Designing a nanobody against a Paenibacillus CdiI immunity domain protein

A tyrosine on a helix, offering both an aromatic ring and a hydroxyl group, marks the site we are considering. It belongs to our target, a CdiI immunity protein domain-containing protein from Paenibacillus. Every structure and outcome here is computed, and none is measured.

Target sequence: MNDHIFVEMLIQYITDATPLEESLVRVIISHSSFIEMLKEDEEFVGHYPLEYWAQQVLDETVQRMRSALDALQKNN

Starting nanobody (VHH): EVQLVESGGGLVQAGGSLRLSCAASGSISNIVMTGWYRQAPGKQRVVVASITKYGRILYSNSVKGRFTISRDNAKNTVYLQMNSLKPEDTAVYYCWLSNLLFQSYWGQGTQVTVSS

A model of the two together, with the target as the first chain:
Amino acid sequence: MNDHIFVEMLIQYITDATPLEESLVRVIISHSSFIEMLKEDEEFVGHYPLEYWAQQVLDETVQRMRSALDALQKNN
Amino acid sequence: EVQLVESGGGLVQAGGSLRLSCAASGSISNIVMTGWYRQAPGKQRVVVASITKYGRILYSNSVKGRFTISRDNAKNTVYLQMNSLKPEDTAVYYCWLSNLLFQSYWGQGTQVTVSS
Repeated sequence: MNDHIFVEMLIQYITDATPLEESLVRVIISHSSFIEMLKEDEEFVGHYPLEYWAQQVLDETVQRMRSALDALQKNN
Repeated sequence: EVQLVESGGGLVQAGGSLRLSCAASGSISNIVMTGWYRQAPGKQRVVVASITKYGRILYSNSVKGRFTISRDNAKNTVYLQMNSLKPEDTAVYYCWLSNLLFQSYWGQGTQVTVSS
């Protein structure tokens, strides 16, 4: 399997499993550590199921939002 | 808990057709995506086709135009129509699904063998 179909599967899974719009999901995935790992070691990515990577991408997104919010609050 | 039962595999000559079926039972109200993977001897399991609960469909490039995924929601069954079969399609085909709780389930696999 090539990285294009697995990326599209991940986009479709998250879009249909969450209230997030597809366009936002595409942006999230395009900036994720999942995409970086896929470029570095496609075989490693393929050893884990789709939902593992969905959970990783979503957890990473929540953590980035929390870090950004914390940084804004410290300016006061 | 979910049970998946594949059927429809077998031996077929190149150029022939097979139709795989996968019946799902158990706790199936939360399905998000289902589909088919295949594993050829000595190779890792790869996706063939998938369909989401809203009807979004994907095919691997190697089967596009030859295979068709579909489902019958009344029977909780997903199908893979495989046309123009080639020897390189020889593999164990696994039905697969995942749900809203980030859980995945696999069938036992059904052998498809395409002779030249």

Numbering runs sequentially along each chain, without an antibody scheme. The tyrosine is target Y13, and in the starting model it meets binder V32 and M33 from CDR1 and S98, N99 and F102 from CDR3. CDR2 lies by target Q12 and D16. Every change is made in the binder, and each variant is compared with the parent, meaning the best design so far.

1. True or false: I57T in CDR2 together with S98L in CDR3 strengthens binding? Prediction: true, binding improves, and this variant becomes the parent. Binder L98 keeps the serine's contact with target Y13 and also reaches target E51, while T57 gives up a marginal touch on target Q12. Elsewhere, binder F102 gains a backbone hydrogen bond to target Y13, and binder T52 and K53 lose their hydrogen bonds to target D16. Leucine's longer reach is a plausible cause, but this pair cannot separate the two changes.

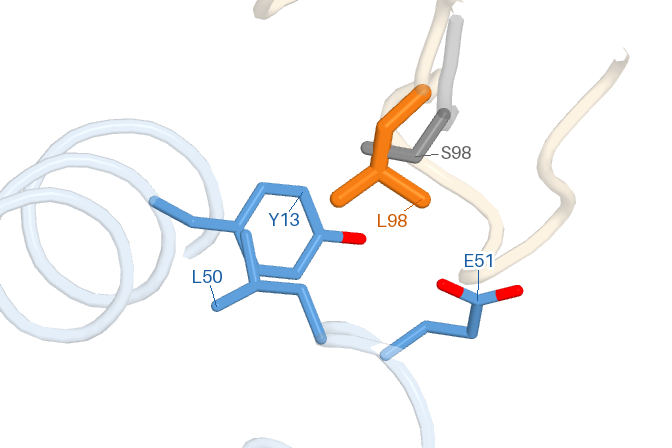
S98L is shown with the old side chain in gray, the new one in orange, and target Y13, L50 and E51 in blue. These views use one predicted model apiece and draw its polar contacts as dashes; the text counts only contacts that most of the models share.

2. Is S104K, in CDR3, a gain, a loss or neutral for binding? Prediction: a large loss, so the parent stays. Binder S104 hydrogen-bonds to target E51, and with lysine there the nanobody has no reliable modelled placement. Lysine can pair with glutamate, but this spot seems to suit a short hydroxyl better than a long charged chain.

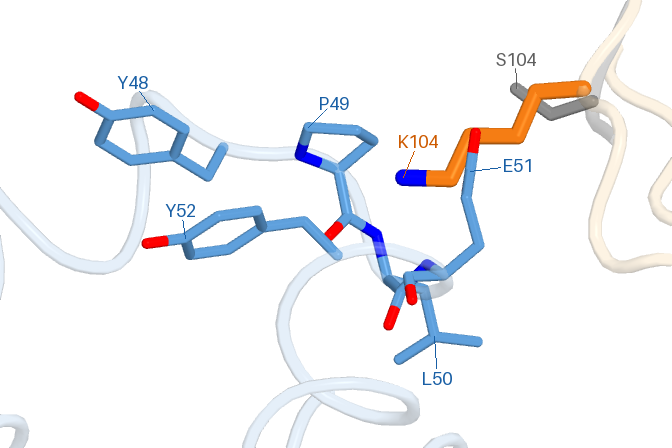
S104K is overlaid on the parent's pose beside target Y48, P49, L50, E51 and Y52.

3. Would you call R56S, in CDR2, a gain or a loss? Prediction: seemingly a heavy loss. Binder R56 lies against target Q12 and forms a salt bridge with target E22. The variant yields no trustworthy complex to inspect, but serine has neither the length nor the charge to take over those roles.

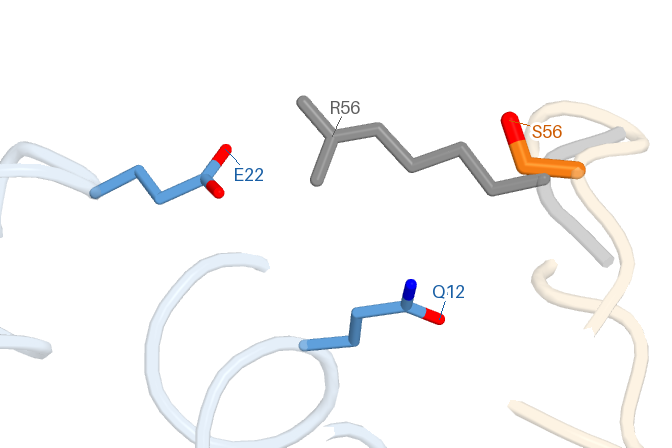
R56S is overlaid on the parent's pose with target Q12 and E22.

4. Is the interaction likely to be reinforced by R56Y? Prediction: no, it is likely undermined severely. Again the binding arrangement is uncertain. Tyrosine has bulk to offer target Q12 but no positive charge for target E22, so the two replacements together suggest that arginine's salt bridge matters.

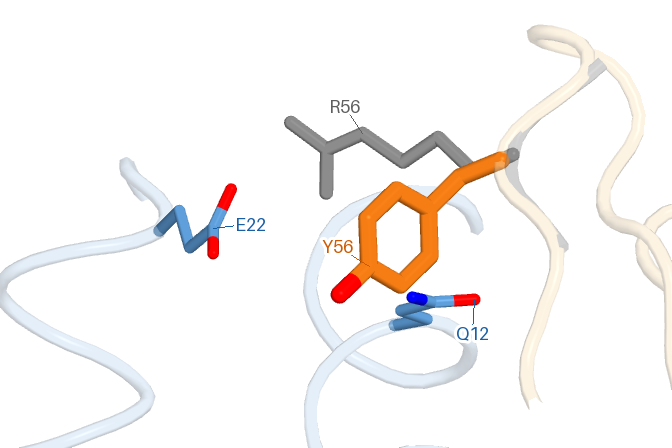
R56Y is placed on the parent's pose near target Q12 and E22.

5. Up, down or flat: where does binding go with S50D in CDR2 and N99F in CDR3? Prediction: far down. In the parent, binder S50 rests on target M9, and N99 makes a backbone hydrogen bond to target Y13. The variant cannot be placed with confidence. A carboxylate beside a nonpolar methionine could be costly, and phenylalanine could disturb the loop, but either change might be responsible.

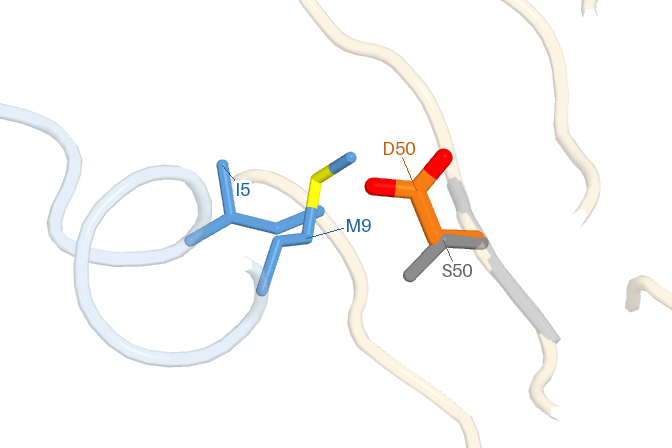
S50D is overlaid on the parent's pose with target I5 and M9.

6. Relative to the parent, would M33F in CDR1 with F102W in CDR3 raise or lower binding? Prediction: lower it greatly, most likely. Binder M33 sits against target M9, Q12 and Y13, while binder F102 fits among target Y13, E51, A54, Q55 and L58. No convincing complex emerges with the bulkier pair, perhaps because at least one of these spaces is already full.

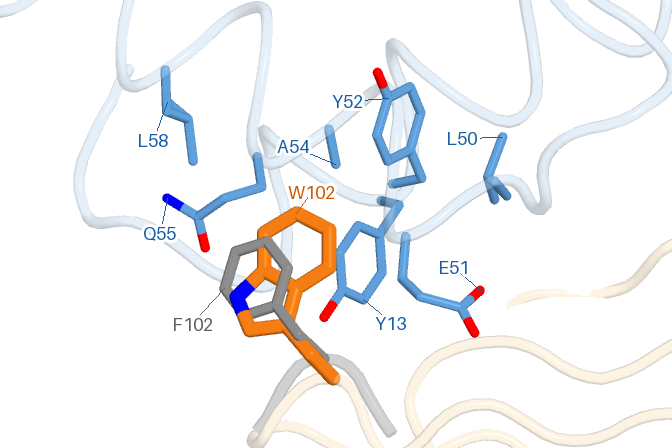
F102W is set on the parent's pose among target residues including Y13, E51, A54, Q55 and L58.

7. True or false: T52S, in CDR2, strengthens binding? Prediction: true, and this becomes the parent, carrying I57T and S98L with it. Serine keeps threonine's hydroxyl and drops its methyl group. Both residues only graze target Q12 and D16, so the contacts do not explain the improvement.

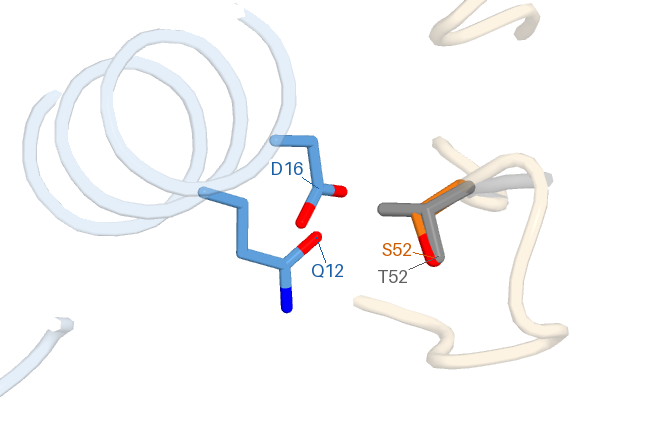
T52S is shown with target Q12 and D16.

8. How would you label S50M with L98V: gain, loss or neutral? Prediction: a large loss. Binder M50 keeps the contact with target M9 and adds target Q12, but V98 holds only target Y13, letting go of target L50 and E51. New contacts elsewhere, including a hydrogen bond from binder R56 to target Q12, do not rescue the variant. Valine may be too short, though the methionine could share the blame.

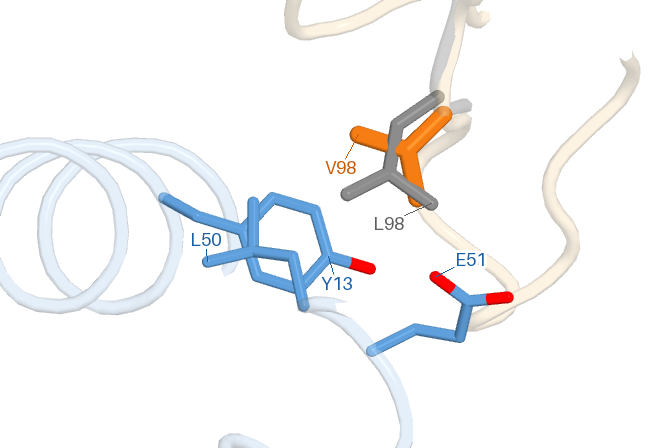
L98V is shown with target Y13, L50 and E51.

9. In your view, is Y54R, in CDR2, a gain or a loss? Prediction: seemingly neither, and the parent stays. Arginine preserves the tyrosine's contact with target D16 and adds a salt bridge, while binder K53 also settles against that aspartate. The cost of pulling charged groups away from water may cancel the attraction.

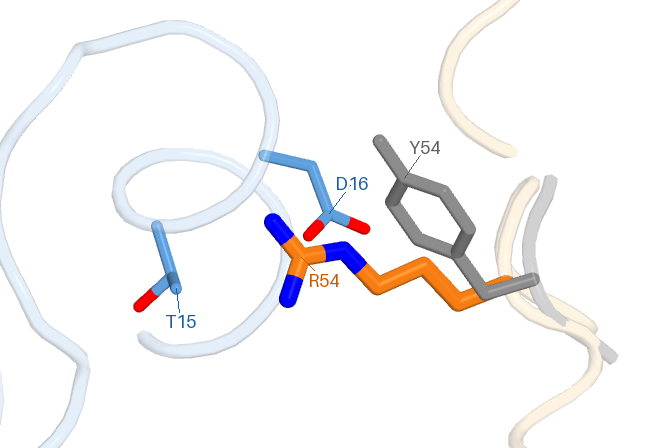
Y54R appears beside target T15 and D16.

10. Is W96L, in CDR3, likely to reinforce the interaction? Prediction: no, it likely undermines it. Binder W96 covers target M9 and L50, whereas leucine makes no lasting contact with the target. Binder Y37 now meets target M9, but apparently cannot replace the broad indole ring on this nonpolar patch.

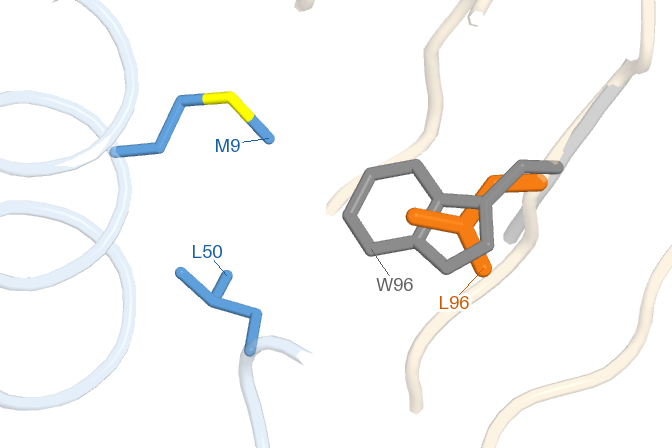
W96L is shown with target M9 and L50.

11. Does I28T, in CDR1, send binding up or down, or leave it flat? Prediction: flat, and the change is not kept. Neither isoleucine nor threonine engages the target steadily here, which probably explains why a smaller, more polar side chain makes little difference.

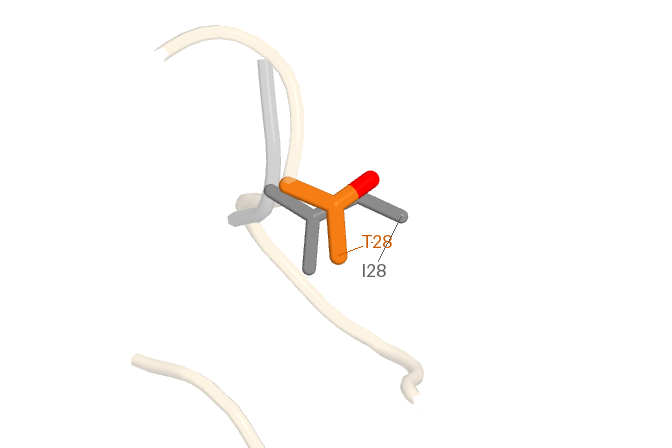
I28T is shown with no target residue close enough to draw.

12. Against the parent, should K53S, in CDR2, raise or lower binding? Prediction: neither, it likely leaves binding unchanged, and the parent stands. Binder K53 only brushes target D16, and serine loses even that. A lysine near an aspartate can look valuable, but this one seems to contribute little.

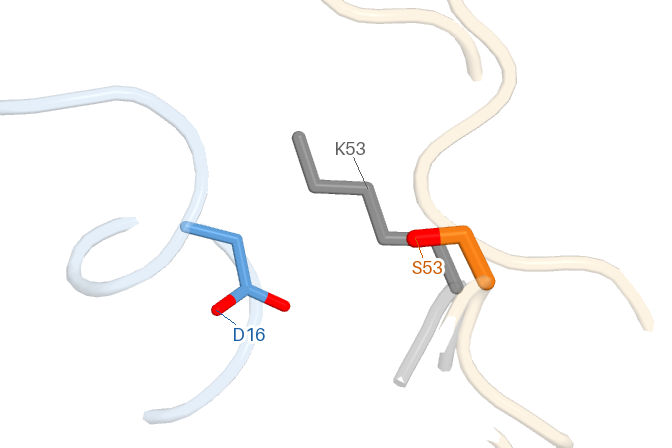
K53S appears with target D16.

13. True or false: L101R, in CDR3, strengthens binding? Prediction: false, binding is essentially unchanged, so we keep the parent. Leucine and arginine alike make only glancing contact with target Y13. Tolerance of such different chemistry suggests that this side chain lies largely outside the interface.

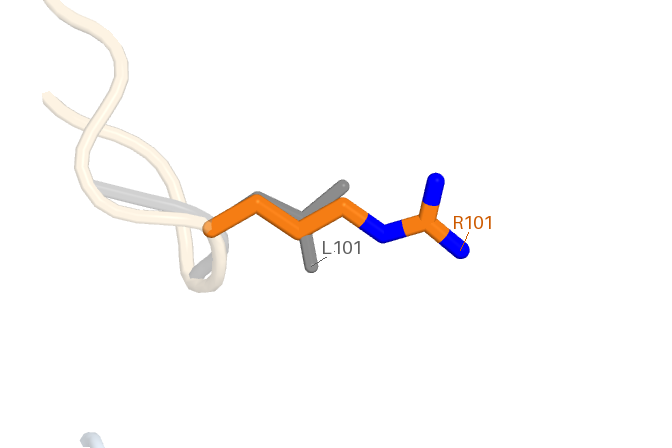
L101R is shown with no target residue near enough to include.

14. Gain, loss or neutral: which describes L101R combined with Q103R? Prediction: neutral, and neither change is carried forward. Binder R101 still skims target Y13. Binder Q103 has no stable contact, and its replacement only just reaches target E51, without a salt bridge. Simply adding positive charge near that glutamate appears insufficient.

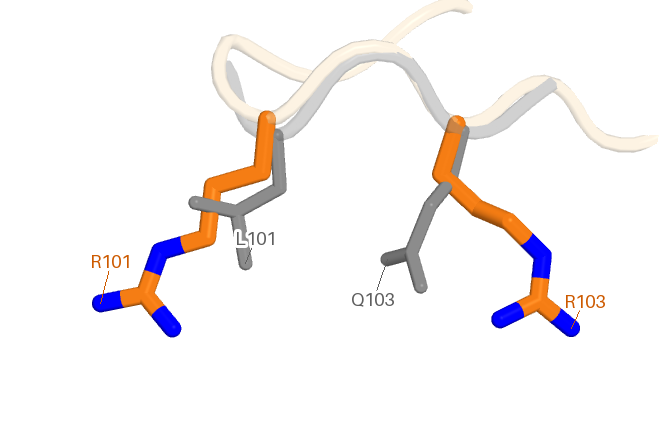
L101R and Q103R are shown with no target residue within drawing range.

15. Would you judge I31T in CDR1 with N99D in CDR3 a gain or a loss? Prediction: seemingly a severe loss. In the parent, binder I31 has no persistent target contact, while N99 makes its backbone hydrogen bond to target Y13. The variant has no dependable modelled position. Both variants that replace N99 fare badly, hinting that asparagine supports the loop's shape, but each includes a second change that could be the cause.

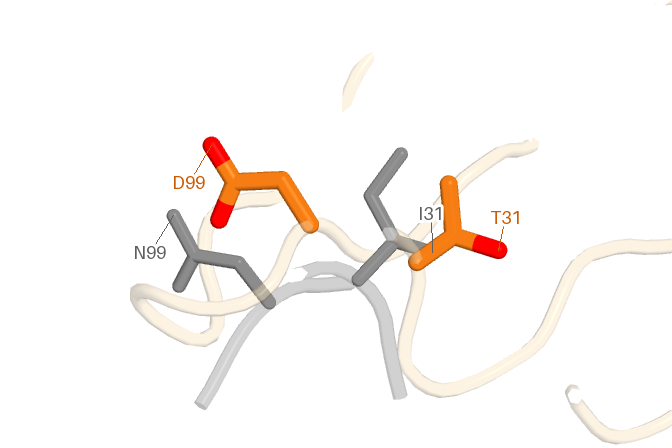
N99D and I31T are shown with no target residue close enough to draw.

16. Up, down or flat: how does L98S with L101R affect binding? Prediction: sharply down. Returning to serine keeps the contact with target Y13 but loses target L50 and E51, and binder R101 has no steady partner. Since L101R alone is neutral, the loss probably comes from position 98, which also supports a role for S98L in the first variant.

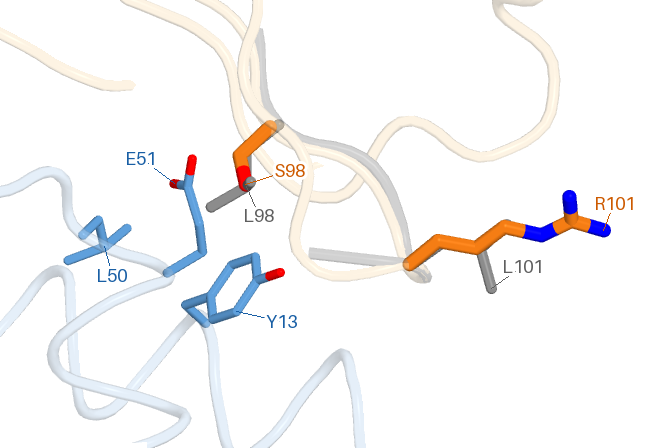
L98S and L101R are shown with target Y13, L50 and E51.

17. Relative to the parent, would you expect F102R to raise or lower binding? Prediction: lower it, most likely by a wide margin. Arginine still touches target Y13 but loses the backbone hydrogen bond to it, and leaves target E51, A54, Q55 and L58 for target A17 and a salt bridge with target D16. Binder V32 and M33 also lose their hold on target Y13. New charge pairing seems a poor exchange for a well-seated phenyl ring.

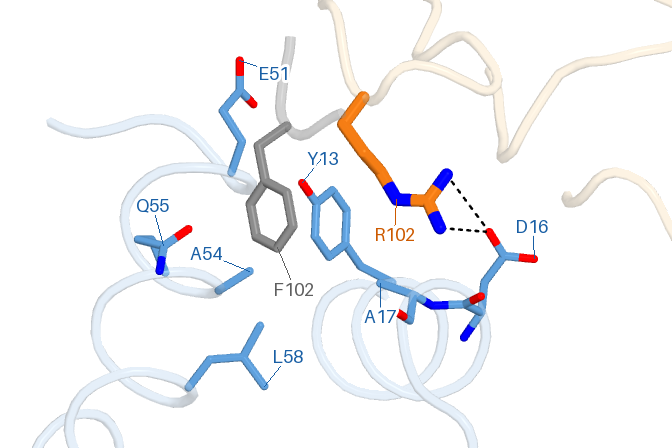
F102R is shown with target Y13, D16, A17, E51, A54, Q55 and L58.

18. Is the interaction likely to be reinforced by L98N? Prediction: no, it is likely left as is, and the parent stays. Asparagine remains against target Y13, loses target L50 and hydrogen-bonds to target E51. Binder W96 also loses target L50, and binder F102 loses its backbone bond to target Y13. The new hydrogen bond may offset these losses, suggesting that reaching target E51 matters more here than being nonpolar.

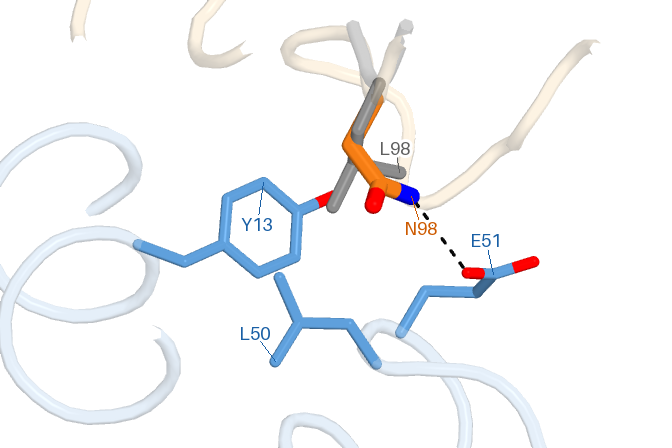
L98N is shown with target Y13, L50 and E51.

The best design overall is variant 7, which carries T52S, I57T and S98L. It is predicted to bind far better than the starting nanobody, and its interface is modelled with confidence.

Final sequence: EVQLVESGGGLVQAGGSLRLSCAASGSISNIVMTGWYRQAPGKQRVVVASISKYGRTLYSNSVKGRFTISRDNAKNTVYLQMNSLKPEDTAVYYCWLLNLLFQSYWGQGTQVTVSS

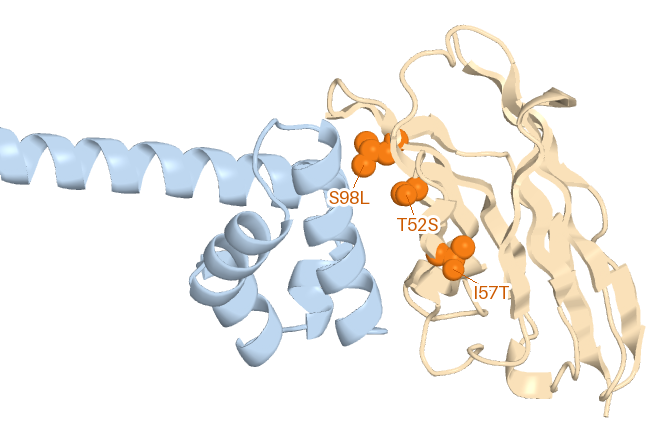
The whole final complex is shown with the target in pale blue, the binder in pale orange, and the side chains changed by T52S, I57T and S98L as orange spheres.

So what does this target want from a binder? The predictions favor a CDR3 that spans target Y13 and the helical surface from target L50 to L58. That means phenylalanine at binder position 102, a broad tryptophan at 96 over target M9 and L50, and a side chain at 98 that reaches both target Y13 and E51, as leucine and asparagine do. They also favor two polar pairings, binder S104 with target E51 and binder R56 with target E22. Serine is preferred to threonine at binder position 52, for reasons the contacts leave open. Binder M33, S50 and N99 are prudent to keep, although each is tested only alongside another change.

The predictions argue against shrinking binder position 96, returning to serine at 98, removing the arginine at 56, or putting long positive side chains at 102 or 104. Binder positions 28, 53, 54, 101 and 103 tolerate the changes tried, but extra arginines at the edge of the interface bring no predicted gain, even where a new salt bridge forms.